Designing a minibinder against a capsid protein

Target, a capsid protein: MIPYVLEGGVVAAAEVTIVKTPLIGPNLMFTSLSVLAMDDDNIIATFIEIGIINGTKLIPIDSTPGPFPANTSMTIYWPCMLGAGQGIYAKFSTPTDGDRLTVISHGILEKAVAYDFRASRMGP

Starting binder: DDEEDEAFFKSLRKELKEARKEAKKLLKKLKKGDSSNRKELKKELLELMARFFFLWDAFLEHREDDKKRSKDAKKSIKKVFKLLFKIMIKFLSQ

Predicted complex (target, then binder):
Amino acid sequence: MIPYVLEGGVVAAAEVTIVKTPLIGPNLMFTSLSVLAMDDDNIIATFIEIGIINGTKLIPIDSTPGPFPANTSMTIYWPCMLGAGQGIYAKFSTPTDGDRLTVISHGILEKAVAYDFRASRMGP
Amino acid sequence: DDEEDEAFFKSLRKELKEARKEAKKLLKKLKKGDSSNRKELKKELLELMARFFFLWDAFLEHREDDKKRSKDAKKSIKKVFKLLFKIMIKFLSQ
Repeated sequence: MIPYVLEGGVVAAAEVTIVKTPLIGPNLMFTSLSVLAMDDDNIIATFIEIGIINGTKLIPIDSTPGPFPANTSMTIYWPCMLGAGQGIYAKFSTPTDGDRLTVISHGILEKAVAYDFRASRMGP
Repeated sequence: DDEEDEAFFKSLRKELKEARKEAKKLLKKLKKGDSSNRKELKKELLELMARFFFLWDAFLEHREDDKKRSKDAKKSIKKVFKLLFKIMIKFLSQ
């Protein structure tokens, strides 16, 4: 088990800008402690959505309930576990062009262990 | 189908309850501070992580099928996750 940081950054250039972390490699699993999404100069209130990258899909996990206050960041302590080919994204709505947008997750990286779902009690 | 969604979330809740029980047992072992079984404790932790990842993945797949039951399952998932993370930190601090 290794403490690990997933991070991504982009410069805002569109009304909706999505920041993505790298994807977790094969045979690895990442357990997120926290996710921070930040706009470094958000003079205007920004809406932020955080979620999981799963292949070509973006699965939202949490978002601000309304316009995100200027000069703040969004942090979630949501359980977020990533397997191979998965990552974290933050979607920013109405960021100011030129703002540096960042998503950072601190967590634990470990070798993936297969779970036999055929023995699962989840039913047929 | 509401009956299929109900059965799924009922099963998920049951599996999360069992995972929570196993997490509590493992946390007790770690709090005793006996490092002589560290290899076996790591194996137990990895198995718990794999079990929780399976349940987490199943939740993500079905979360949009029933928003009300999904919201209730989310509370149970948070409880197991808090225990799992506490165990990971305790294990790494030893």

All structures and outcomes here are computed predictions, not laboratory measurements.

1. Is the Arg51Lys/Trp56Gly variant predicted to gain or lose affinity compared with the starting binder? Result: It loses affinity in the prediction. Binder Arg51 lies against target Tyr115, while binder Trp56 covers target Ile52 and Trp78 through Met81 and hydrogen-bonds to the Met81 backbone. The variant cannot be placed reliably. Glycine removes the large ring and can destabilize a helix, a plausible cause.

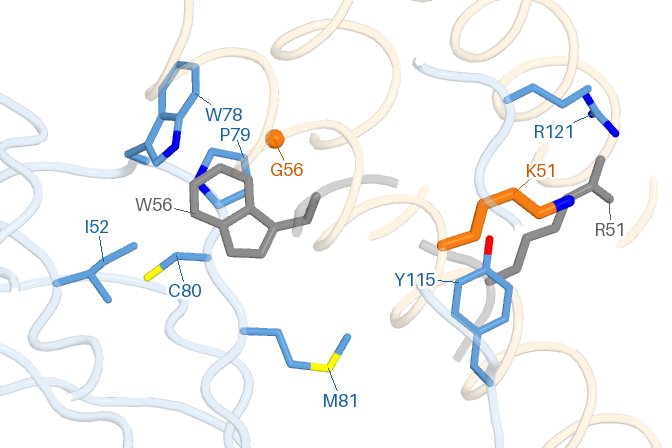
Trp56Gly and Arg51Lys near target Ile52, Trp78, Met81 and Tyr115, with old side chains gray, new ones orange and target residues blue. The close-ups each come from a single predicted structure, whose polar contacts are dashed; the description keeps to bonds found in a majority of the models.

2. Is Glu18Gln/Trp56Met a poorer predicted binder than the parent sequence, the best design so far? Result: Yes, a poorer one, with an uncertain binding position. Binder Glu18 only grazes target Arg121, so suspicion falls on position 56, where flexible methionine may not replace tryptophan's broad surface.

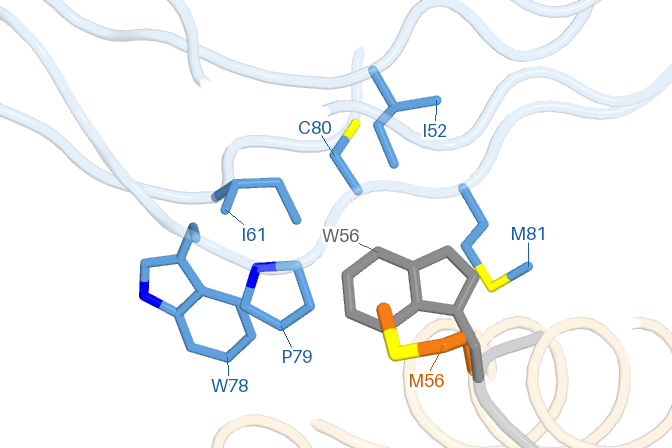
Trp56Met, overlaid on the earlier pose, near target Ile52, Trp78 and Met81.

3. Would Leu46Ile/Arg51Lys be expected to bind less well than the parent sequence? Result: Yes, less well. Binder Leu46 rests on target Glu110 and Val113, and binder Arg51 on target Tyr115. Both mutations are conservative, yet no dependable complex emerges. Side-chain shape may matter here, though neither change is tested alone.

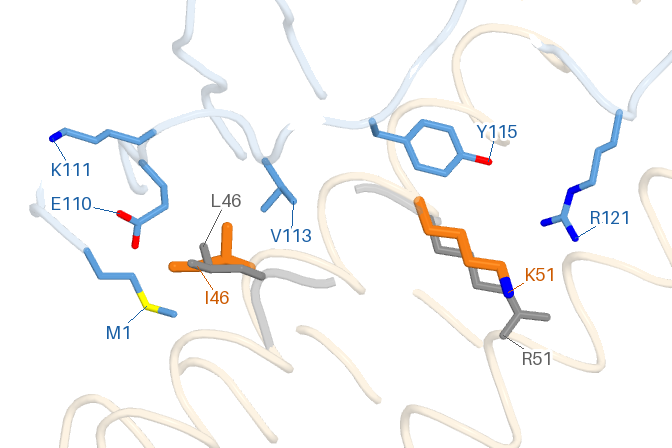
Leu46Ile and Arg51Lys near target Glu110, Val113 and Tyr115.

4. Does Phe52Val/Phe53Leu gain or lose predicted affinity? Result: It gains, and becomes the parent sequence. The smaller side chains on the binder's second helix keep the old contacts: Val52 with target Met81, and Leu53 with target Met81, Leu82 and Gly83. Binder Met49 now reaches target Met81, and binder Asp57 hydrogen-bonds to target Gln86. Less bulk may let the helix settle better.

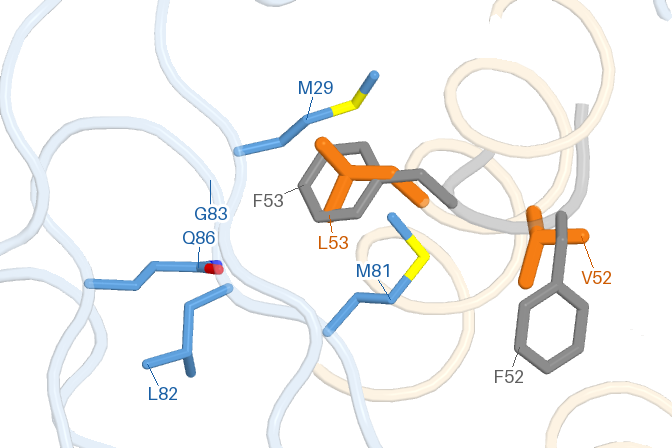
Phe52Val and Phe53Leu near target Met81, Leu82, Gly83 and Gln86.

5. Is Ser11Ile/Leu12Trp/Lys74Arg a poorer predicted binder than the parent sequence? Result: No, a much better one, and all three mutations are kept. On the binder's first helix, Ile11 packs against target Arg121 and Met122, which serine only brushed, and Trp12 takes over leucine's contact with Met122. Binder position 74 shifts its backbone hydrogen bond from target Ile61 to Pro60. More nonpolar surface around target Met122 may help, but the credit is shared.

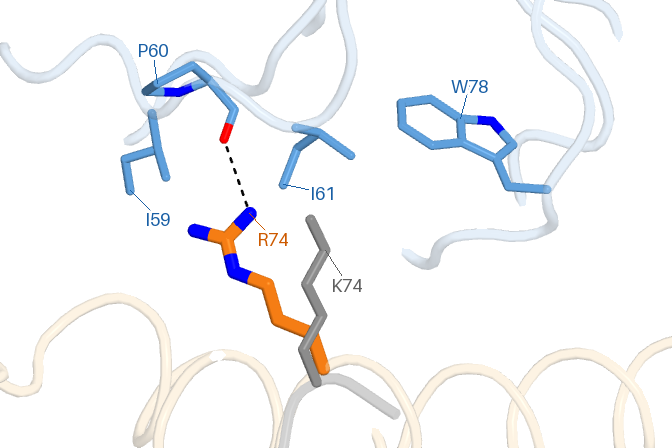
Lys74Arg near target Pro60 and Ile61.

6. Would Lys42Glu/Leu45Glu be expected to bind less well than the parent sequence? Result: Yes, far less well, with no trustworthy pose. Binder Lys42 forms a salt bridge with target Glu110, and binder Leu45 touches target Met1. The glutamates probably turn attraction into repulsion and put charge against a nonpolar side chain.

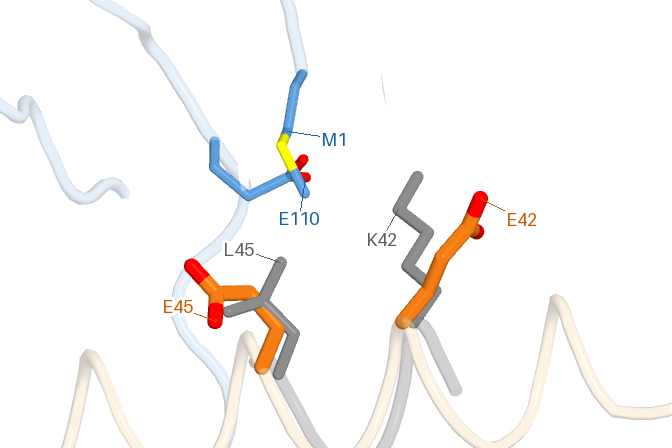
Lys42Glu and Leu45Glu, overlaid on the earlier pose, near target Met1 and Glu110.

7. Does Leu45Trp/Leu60Val/Met88Trp gain or lose predicted affinity? Result: It loses heavily, and its placement is uncertain. In the parent sequence, Leu45 and Met88 both meet target Met1, Met88 also meets target Thr31, and Leu60 lies on target Ile59. Two tryptophans may overcrowd the Met1 region, while valine may fall short of Ile59.

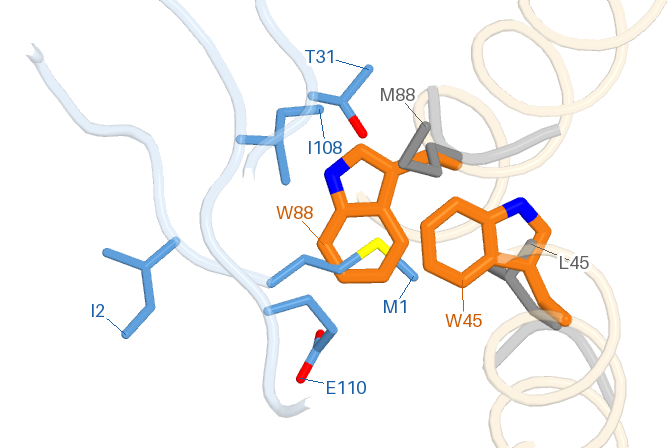
Leu45Trp and Met88Trp, overlaid on the earlier pose, near target Met1, Thr31 and Ile108.

8. Is Leu45Ile/Glu47Thr/Leu53Phe a poorer predicted binder than the parent sequence? Result: Yes, much poorer. Binder positions 45 and 53 keep their partners, and Thr47 gives up only a faint contact with target Val113. However, the hydrogen bond from binder Asp57 to target Gln86, which arrived alongside Leu53, disappears. Phenylalanine may hinder it, though the contacts hardly explain so large a loss.

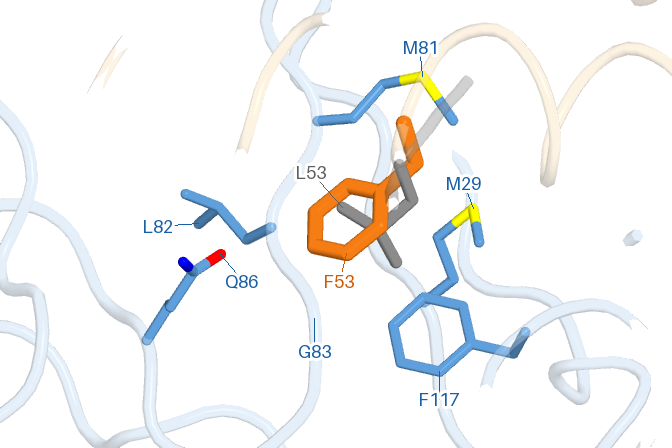
Leu53Phe near target Met29, Met81, Leu82 and Gln86.

9. Would Phe8Leu/Ala50Leu/Ile89Phe be expected to bind less well than the parent sequence? Result: Yes, far less well, and no convincing pose is found. Binder Phe8 sits on target Met122, while binder Ile89 has no consistent partner. Binder Ala50 just reaches target Met29, Val113 and Tyr115, so leucine may be too big for that gap.

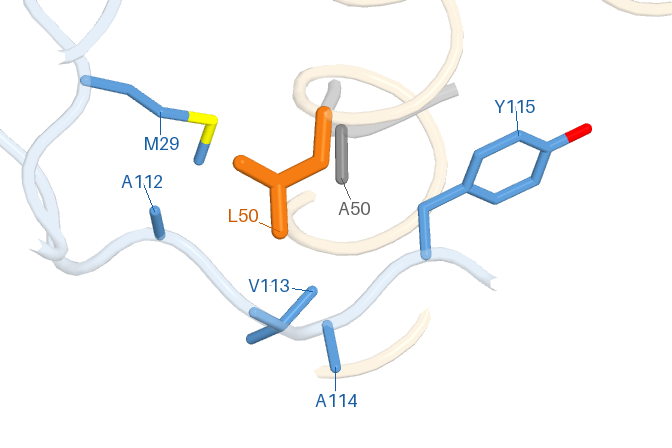
Ala50Leu, overlaid on the earlier pose, near target Met29, Val113 and Tyr115.

10. Does Glu15Lys/Leu84Ile gain or lose predicted affinity? Result: It loses affinity. Binder position 84 skims target Met81 either way. Binder Lys15 packs on target Met122, but brings positive charge near target Arg121, and binder Ile11 loses its contact with that arginine. Charge repulsion is a reasonable guess.

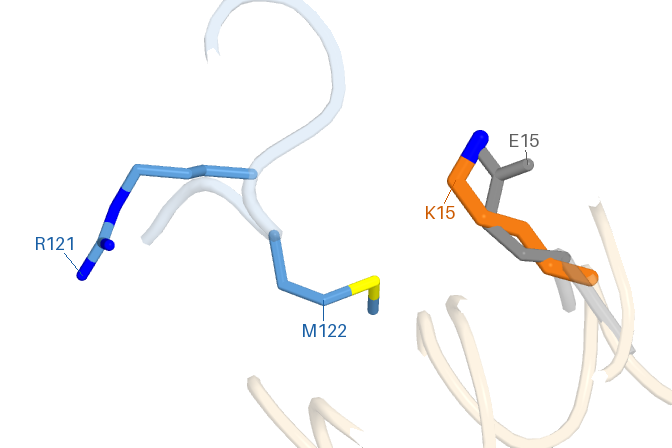
Glu15Lys near target Arg121 and Met122.

11. Is Lys82Glu/Met88Gln a poorer predicted binder than the parent sequence? Result: No, a better one, and it becomes the new parent sequence. On the binder's third helix, position 82 touches target Pro79 with either charge. Binder Gln88 keeps methionine's contact with target Met1, reaches target Ile108, and hydrogen-bonds to target Thr31. An amide suits that threonine's hydroxyl and may explain the gain, although Glu82 could contribute.

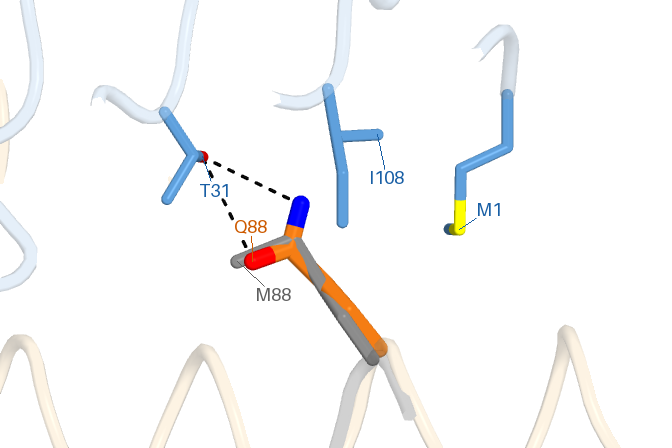
Met88Gln near target Met1, Thr31 and Ile108.

12. Would Lys14Asn/Leu46Val be expected to bind less well than the parent sequence? Result: Yes, far less well. Binder position 14 has no lasting contact before or after. The binder shifts, with position 46 leaving target Glu110 and Val113 for Met29, Met81, Tyr115 and Phe117, and binder Ile11 leaving target Arg121 and Met122. Since the Ile46 variant also suffers, leucine may hold the helix in place better than beta-branched residues do.

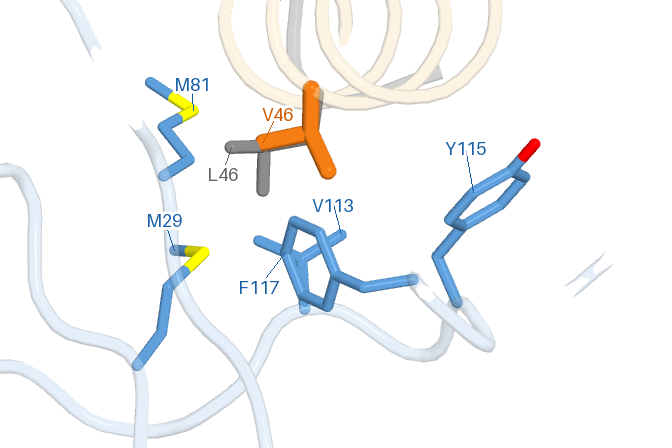
Leu46Val, with the old binder overlaid on the new pose, near target Met29, Met81, Val113 and Tyr115.

13. Does Glu15Trp/Met49Arg gain or lose predicted affinity? Result: It loses a great deal, leaving the pose unresolved. In the parent sequence, Glu15 hydrogen-bonds to the backbone of target Arg121, and Met49 nestles against target Met29 and Met81. Tryptophan probably cannot reproduce that bond, and arginine would push a charge between methionines.

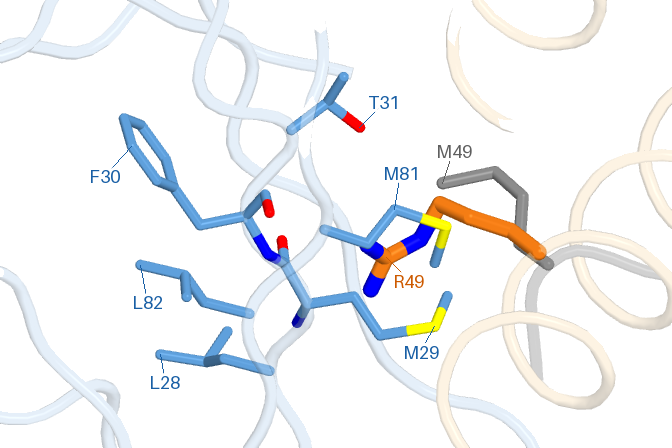
Met49Arg, overlaid on the earlier pose, near target Met29 and Met81.

14. Is Trp12Leu/Phe85Tyr/Phe91Ile a poorer predicted binder than the parent sequence? Result: Yes, much poorer. Binder Leu12 loses tryptophan's contact with target Met122, and binder Glu15 loses its bond to target Arg121. Binder Tyr85 keeps target Leu33 and Pro79 but not Ile108, while binder Ile91 still meets target Met1. A loosened first helix may account for the loss.

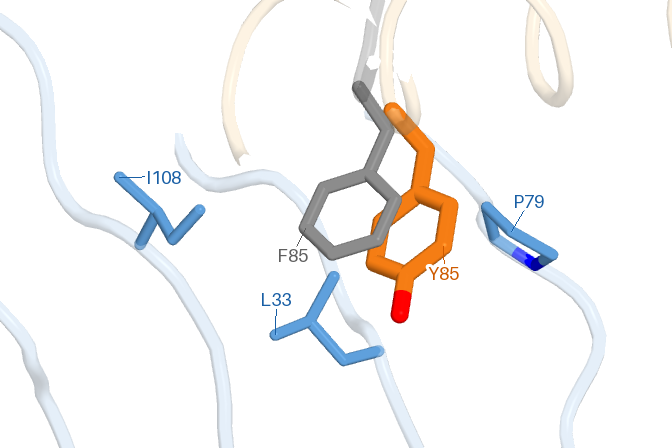
Phe85Tyr near target Leu33, Pro79 and Ile108.

15. Would Phe54Leu/Trp56Lys/Phe81Pro be expected to bind less well than the parent sequence? Result: Yes, far less well. Binder Leu54 retains target Tyr115 but loses Phe117, Ser120 and Met122. Binder Lys56 keeps the backbone bond to target Met81 and adds one to Gln86, yet leaves Ile52 and Cys80. Binder Pro81 preserves its contacts but may distort its helix. The new polar contact apparently cannot offset these costs.

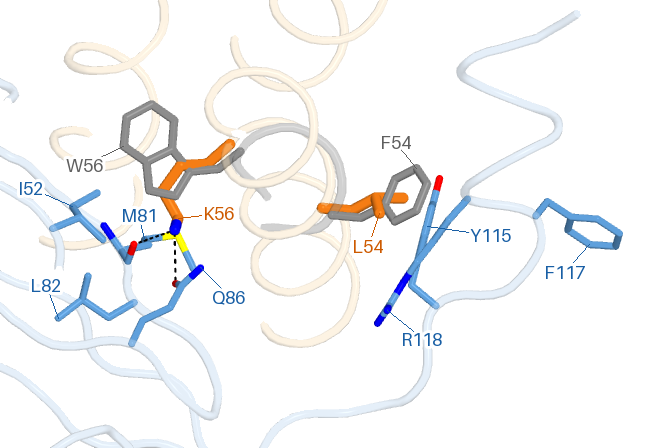
Trp56Lys and Phe54Leu near target Ile52, Met81, Gln86, Tyr115 and Phe117.

16. Does Ala50Gly/Leu60Gln/Glu61Gln gain or lose predicted affinity? Result: It loses sharply, with no reliable placement. In the parent sequence, Leu60 packs against target Ile59, and Glu61 hydrogen-bonds to target Asn54. Gln60 makes a nonpolar contact polar, Gln61 removes a charge, and Gly50 may weaken the helix; any could be responsible.

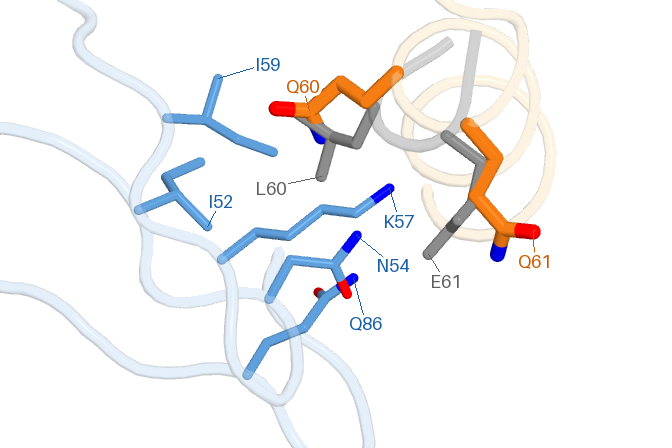
Leu60Gln and Glu61Gln, overlaid on the earlier pose, near target Asn54 and Ile59.

17. Is Phe81Val/Phe85Tyr a poorer predicted binder than the parent sequence? Result: No, an equivalent one, and the parent sequence stays. Binder Val81 keeps target Pro79 and Cys80 but loses Met81. Binder Tyr85 keeps target Leu33 and Ile108, trading Pro79 for Thr31 and Ser32. Binder Trp56 loses its backbone bond to target Met81 but reaches Ile61. These exchanges seem to balance, suggesting that Tyr85 alone does not explain the loss in trial 14.

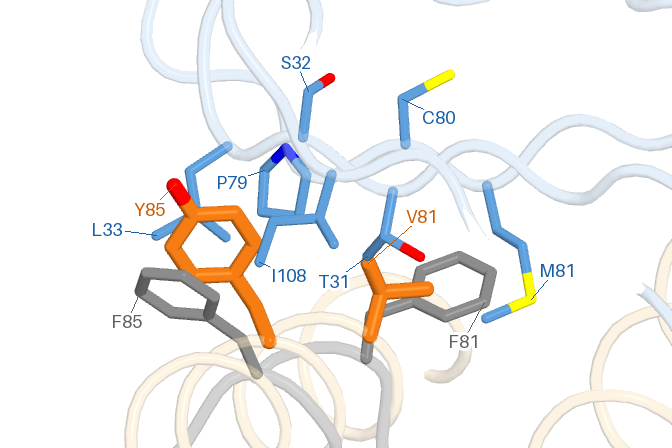
Phe81Val and Phe85Tyr near target Thr31, Leu33, Pro79 and Ile108.

The best design comes from trial 11 and carries Ser11Ile/Leu12Trp/Phe52Val/Phe53Leu/Lys74Arg/Lys82Glu/Met88Gln. It is predicted to bind far better than the starting binder, with a confidently modelled interface.

Final binder: DDEEDEAFFKIWRKELKEARKEAKKLLKKLKKGDSSNRKELKKELLELMARVLFLWDAFLEHREDDKKRSKDARKSIKKVFELLFKIQIKFLSQ

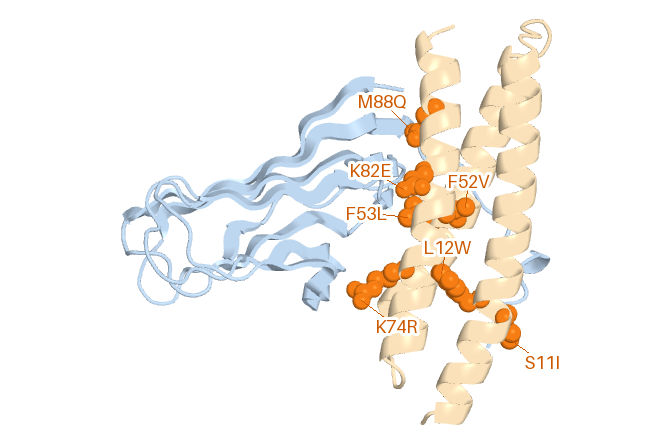
The final complex, with the target pale blue, the binder pale orange and side chains that differ from the start as orange spheres.

What does this target want from a binder? Every trial changes several residues, so single-position preferences are inferences. The predictions favor nonpolar packing around target Met29 and Met81 from binder Met49, Leu53 and Trp56, and around target Met122 from binder Phe8, Ile11, Trp12 and Phe54. They also favor leucine at binder positions 46 and 60 and a small alanine at 50, while positions 81 and 85 tolerate some change.

The favored polar pairs join binder Glu15, Lys42, Asp57, Glu61 and Gln88 to the target's Arg121 backbone, Glu110, Gln86, Asn54 and Thr31, respectively. The predictions argue against replacing binder Trp56, crowding target Met1, burying charge among the target's methionines, placing like charges beside target Glu110 or Arg121, and putting glycine or proline into the binder's interface helices.